Fitting a helical minibinder to a BrnT family toxin

The site on this bacterial BrnT family toxin posed a mixed chemical problem. Exposed strand backbone and small nonpolar patches lay among acidic side chains and a lysine, so a binder had to cover greasy surface without stranding charges or hydrogen-bonding groups. All the structures and outcomes described here were computed, and none was measured.

The target sequence: MEFEWDDNKRLKNIERHGLDFLDVWQLFDGDYIKGPAKLGEGGEERFLITGMIHGLYVTGVFTMRGTVTRVISLRRARNNERREHEEIHGS

The starting binder, of 92 residues: NLLEGFDFRKKEDQRAALELLRNSDLSPEEMAELAAEAISRFVDEIEDPSEQEDIKRFARSFRRYAGRFSKKQSINYIASLMLYVRRALRDQ

Modelled complex:
């Protein structure tokens, strides 16, 4: 899977959330929940992935650019997102 | 169908079905077809037409692209699909 991002947004995401887009591969390599695609501003489809990065529950926001997955943001998963992940995947 | 005995309104059945799939020799394409078949009657029970259509579209996308998925990715898609169906039915 190929990823891309705006590097300025990567740096801001580290500052705001302590999460580096460089680690995003872990989210897709493990157990995750993928949300339905929803239209964002300007008609761009976006989807959520909830999974694990370095043992933390993380939710990412993504869009597709051809076959490349563009990383929009990474944040700590909300309580309901973590509970849903635990319910279906266990641990 | 390997998954026909499960009640996907129940968390325990969803987890058991996923474990069965993890231990199976099914291809991603086979898993996509079996999951879509097994959940169809539960999807038909969803009262909100837009929510039902979102879930059907998710299932169609999975089936269309299943040949490109690893087994892990297929399990993640099925897990997501099961969760959405159970959540939709719980909320009505």
């Amino acid at each position: 899977m190929e990823f891309e991002w705006d590097d300025n947004k990567r740096l801001k995401n580290i500052e705001r959330h302590g999460l580096d887009f460089l680690d995003v591969w872990q989210l897709f390599d493990g157990d995750y929940i993928k949300g339905p695609a929803k239209l964002g501003e300007g008609g761009e489809e976006r989807f959520l992935i909830t999974g694990m990065i370095h043992g933390l529950y993380v939710t990412g926001v993504f869009t597709m650019r051809g076959t490349v997955t563009r990383v929009i943001s990474l944040r700590r998963a909300r309580n309901n997102e973590r509970r849903e992940h635990e319910e279906i995947h266990g641990s | 169908n390997l998954l026909e005995g499960f009640d996907f309104r129940k968390k325990e059945d969803q987890r058991a079905a996923l474990e069965l799939l993890r231990n199976s020799d099914l291809s991603p394409e086979e898993m996509a077809e079996l999951a879509a078949e097994a959940i169809s009657r539960f999807v038909d029970e969803i009262e909100d037409p837009s929510e039902q259509e979102d879930i059907k579209r998710f299932a169609r996308s999975f089936r269309r692209y299943a040949g490109r998925f690893s087994k892990k990715q297929s399990i993640n898609y099925i897990a997501s699909l099961m969760l959405y169906v159970r959540r939709a039915l719980r909320d009505q």

At the start, binder helix 4 ran along target residues 30 to 36 and reached the target helix bearing E84, E87 and I88, with helices 1 and 3 assisting. Each step was compared with the baseline, the best design up to that point.

The first step was Y77→D in helix 4, where the tyrosine had packed against target K34. The predicted gain was large, and this became the baseline. The aspartate touched both K34 and target Y32, forming a salt bridge with the former and a hydrogen bond with the latter. Giving the lysine a countercharge probably mattered, though contacts also shifted in helices 1 and 3.

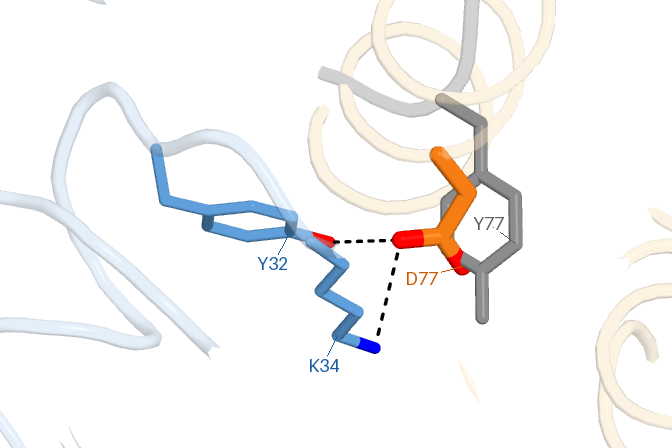
Y77→D beside target Y32 and K34, with the old side chain gray, the new one orange and target residues blue. The close-ups each come from a single predicted structure, whose polar contacts are dashed; the description keeps to bonds found in a majority of the models.

Next came K72→R. In the baseline, this helix 4 lysine bonded to the backbone of target D29 and paired with D31. The modelled interface was essentially unchanged, and lysine stayed. Arginine made the same contacts, suggesting that either cation could serve this acidic loop.

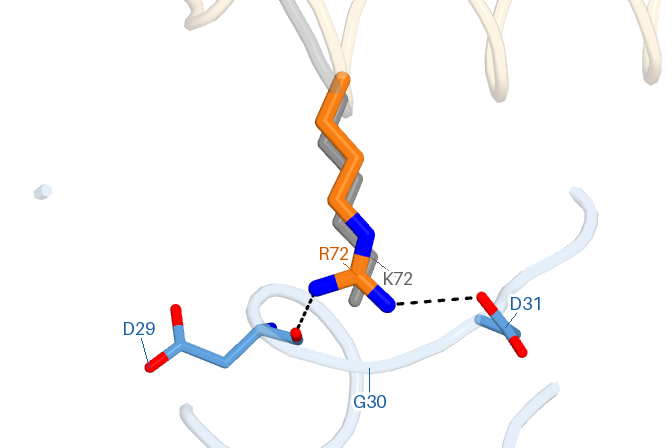
K72→R near target D29, G30 and D31.

R86→I replaced a helix 4 arginine that formed a salt bridge with target E87. This was computed to be unfavorable and was dropped. Isoleucine found no lasting contact, and some helix 3 packing disappeared too. A short hydrocarbon presumably offered the glutamate nothing in place of the lost charge.

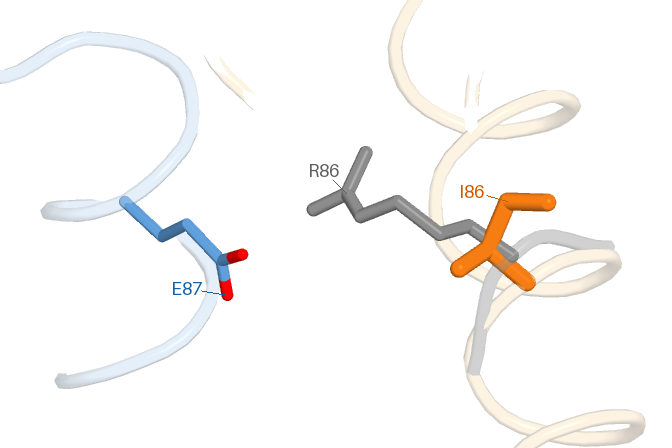
R86→I near target E87.

One step combined D54→N, N76→S and L83→Q. On the target, D54 had touched P36, N76 had packed on Y32 and bonded to H89, and L83 had lain against I33, E84 and I88. The result was a predicted loss, so the baseline stood. N54 lost contact, S76 stayed on Y32 but gave up H89, and Q83 traded packing for hydrogen bonds to E87 and the E84 backbone. Uncovering the isoleucines may have been costly, but the three effects could not be separated.

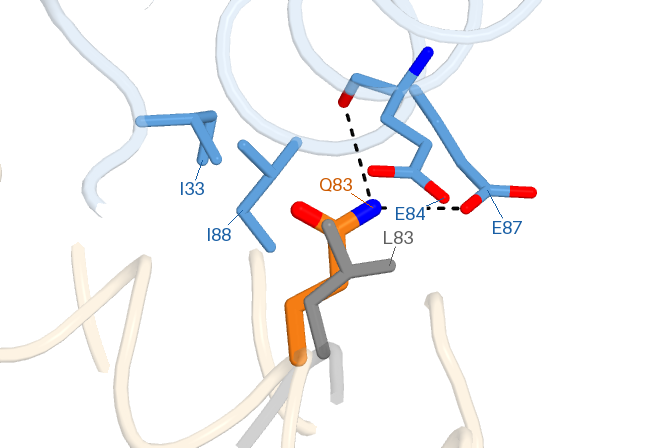
L83→Q among target I33, E84, E87 and I88.

Q73→L altered a helix 4 glutamine that bonded to the backbone of target F28, packed on Y32 and held Y32 through its own backbone. The modelled interface deteriorated sharply, and glutamine was retained. Leucine preserved the Y32 contacts, but its side chain could not hydrogen-bond to F28, which likely explains part of the loss. The neighboring salt bridge from binder K72 to target D31 also went.

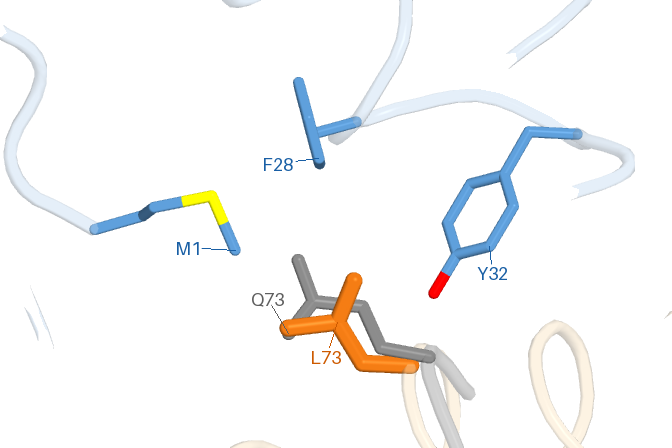
Q73→L with target M1, F28 and Y32.

D77→R reversed the charge of the aspartate engaging target Y32 and K34. It was predicted to weaken binding and was not kept. Arginine still bonded to Y32 and touched K34, but could form no salt bridge with a lysine, pointing to the value of an acid here.

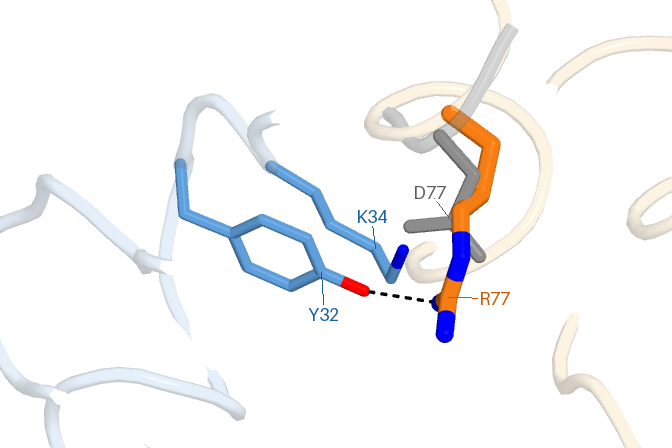
D77→R beside target Y32 and K34.

L83→F enlarged the helix 4 residue resting on target I33, E84 and I88. The modelled interface improved, and the substitution was carried forward. Phenylalanine kept those contacts and extended to E87, while binder R90 gained a salt bridge to that glutamate. The broader ring probably covered the patch between the target's strand and helix more fully.

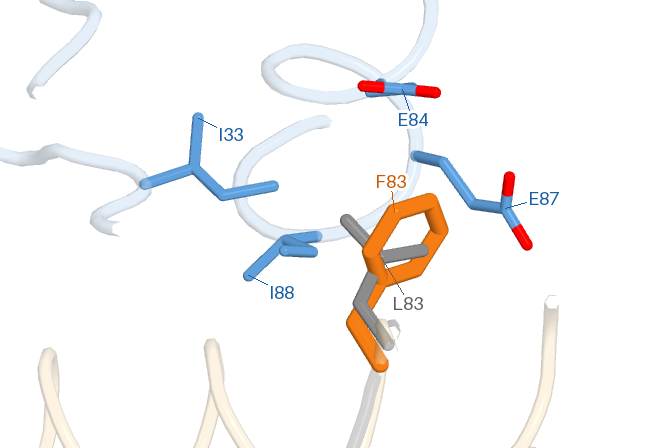
L83→F among target I33, E84, E87 and I88.

R57→A and Q73→N were tried together. R57, in helix 3, had packed on target E45, and Q73 had bonded to F28 and Y32. The pair was computed to be unfavorable and was set aside. Asparagine kept both hydrogen bonds, whereas alanine lost E45 and binder F58 left target F47. Looser helix 3 packing was a plausible cause, though the shorter amide may have contributed.

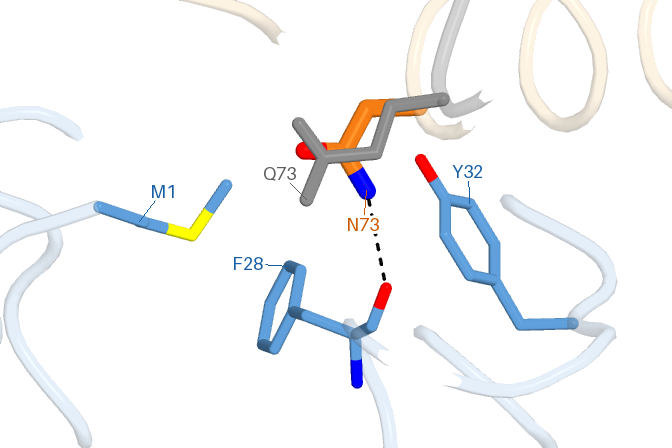
Q73→N with target M1, F28 and Y32.

D77→Q put a neutral amide in place of the acid that paired with target K34 and bonded to Y32. A large predicted loss followed, and aspartate remained. Glutamine hydrogen-bonded to both residues but lacked the salt bridge and packing. With tyrosine, arginine and glutamine all inferior, a compact negative group seemed to be what counted. Charge alone would not explain why glutamine cost more than arginine had.

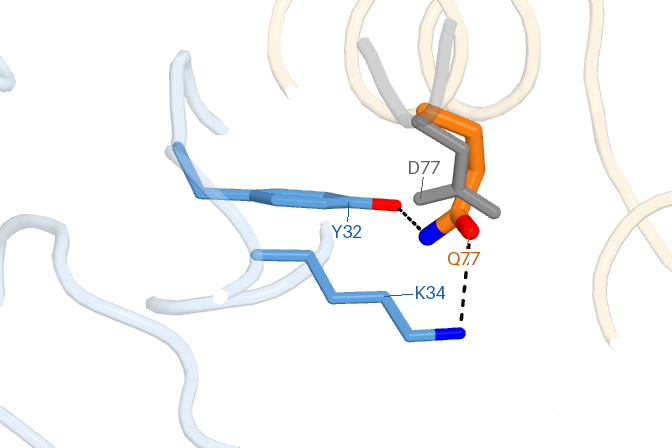
D77→Q beside target Y32 and K34.

The next step joined L34→A, R68→N and F69→L. Binder L34, in helix 2, had no stable target contact. R68, in helix 3, had bonded to the backbone of target G66 and packed on T67, and loop residue F69 had touched target M1. The set gave a predicted gain and entered the baseline. N68 bonded to the T67 backbone, L69 only grazed M1, and A34 made no contact. These changes did not clearly explain the gain, and no substitution could be credited alone.

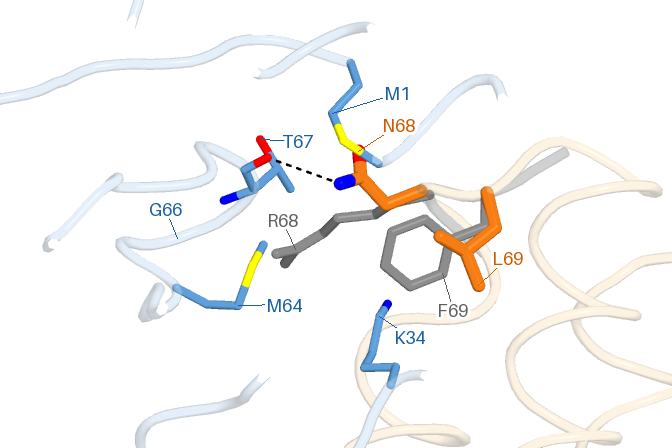
R68→N and F69→L with target M1, K34, M64, G66 and T67.

R15→K, I55→Y and Y84→L followed. R15, in helix 1, had brushed target E87 and G90, I55 in helix 3 had no regular partner, and Y84 in helix 4 had covered target I33, G35 and P36. The computed outcome was about level, leaving the baseline in place. K15 lost contact, Y55 reached P36, and L84 merely skimmed target residues 34 to 36. The changes may have offset one another, or each mattered little.

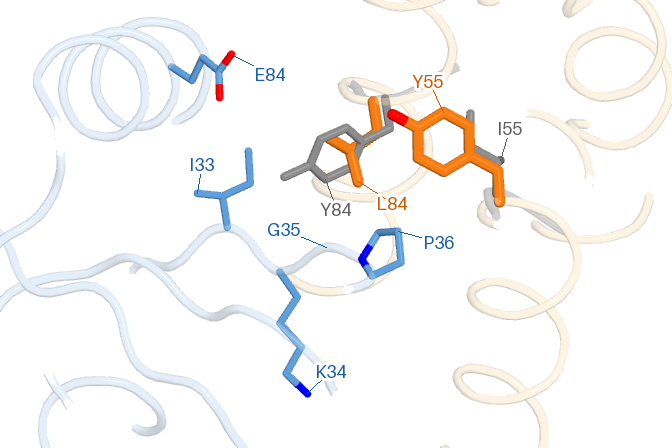
Y84→L and I55→Y with target I33, K34, G35, P36 and E84.

F42→Y added a hydroxyl to a helix 2 residue lying away from the target. Predicted binding hardly moved, and the substitution was not adopted. The tyrosine also stayed clear of the target, consistent with a position outside the interface.

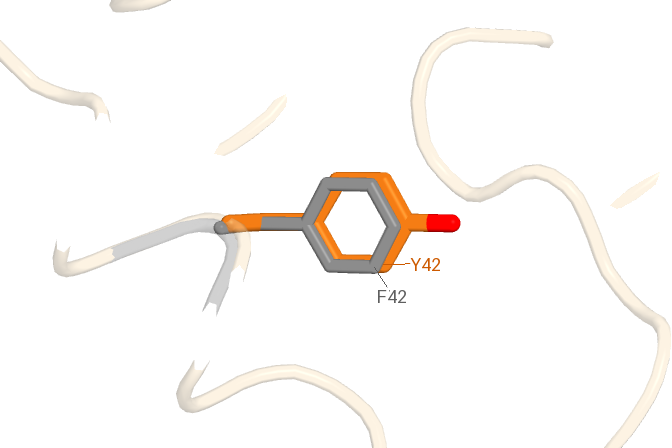
F42→Y, with no target residue close enough to draw.

R60→A shortened a helix 3 arginine that had no persistent target contact. This was computed to be neutral, and the baseline was unchanged. Alanine made no contact either, so the charge appeared dispensable, even though binder R57 slipped off target L39.

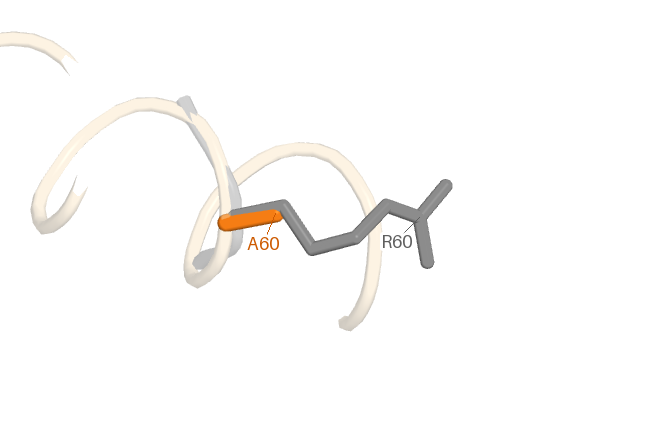
R60→A, with no target residue close enough to draw.

I75→L was then paired with Y84→L, both in helix 4. I75 had not engaged the target, while Y84 lay over I33, G35 and P36. The pair was predicted to strengthen binding and was carried forward. L75 remained out of contact, L84 packed only on P36, and binder R87 gained packing against target E84. The helix may have seated better, but Y84→L had also appeared in a neutral combination, so the source of the gain stayed uncertain.

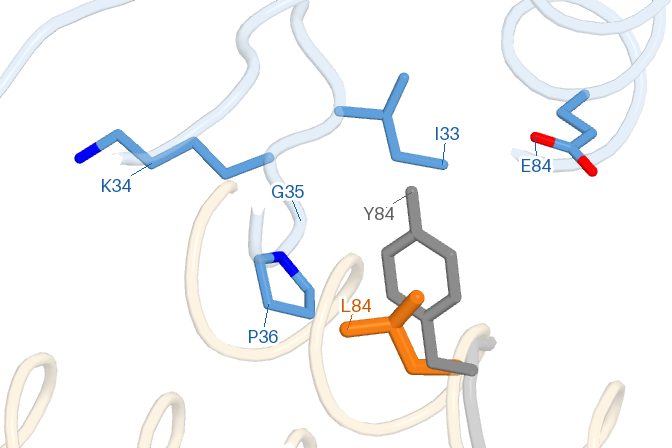
Y84→L with target I33, K34, G35, P36 and E84.

Q73→H and R90→H replaced the glutamine bonded to target F28 and Y32 and the arginine paired with target E87. The modelled interface deteriorated, and neither was kept. H73 maintained the hydrogen bonds and packed on Y32, but H90 lost contact, and binder N76 and F83 lost their holds on target H89 and E87, respectively. The missing salt bridge was a likely contributor, although neither histidine was tested alone.

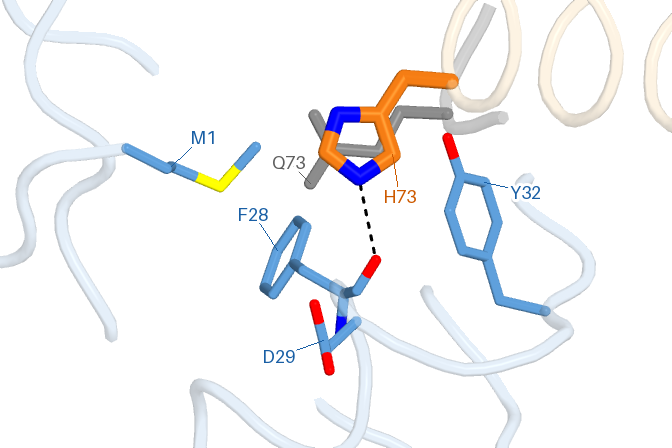
Q73→H with target M1, F28, D29 and Y32.

F58→Y, S80→G and F83→L came together. On the target, F58 had covered K34, G35, P36 and F47, S80 had packed on I33 and K34 and bonded to the K34 backbone, and F83 had spanned I33, E84, E87 and I88. The combination was computed to be strongly unfavorable and was discarded. Y58 gained a bond to the K34 backbone but left F47, G80 kept only glancing contact, and L83 lost I33 and E87. Leucine had already fared worse than phenylalanine at 83, and glycine may also have destabilized the helix.

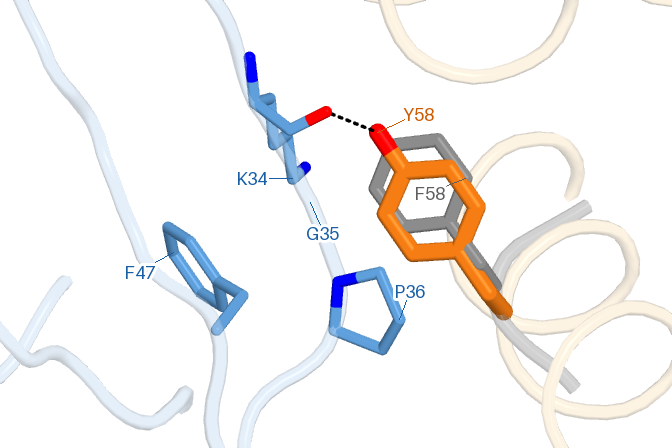
F58→Y against target K34, G35, P36 and F47.

The best design overall carried L34→A, R68→N, F69→L, I75→L, Y77→D, L83→F and Y84→L. Its interface was confidently modelled, with a large predicted gain over the start.

The final sequence: NLLEGFDFRKKEDQRAALELLRNSDLSPEEMAEAAAEAISRFVDEIEDPSEQEDIKRFARSFRRYAGNLSKKQSLNDIASLMFLVRRALRDQ

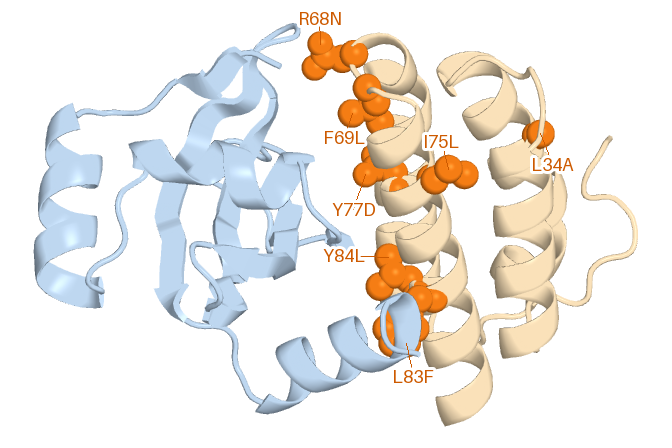
The final complex, with the target pale blue, the binder pale orange and side chains that differ from the start as orange spheres.

For this target, the predictions favored an interface carried by binder helix 4. The clearest preferences were aspartate at 77 for target K34 and Y32, glutamine at 73 for the F28 backbone, phenylalanine at 83 over I33 and I88, and arginine at 86 for E87. Evidence from combined substitutions more tentatively supported keeping binder N76, S80 and R90, along with R57 and F58 in helix 3 against target E45, P36 and F47. Either lysine or arginine suited binder position 72, and leucine sufficed at 84. The predictions argued against a neutral or positive residue at 77, a hydrocarbon in place of the polar partner at 73 or 86, and a smaller side chain at 83.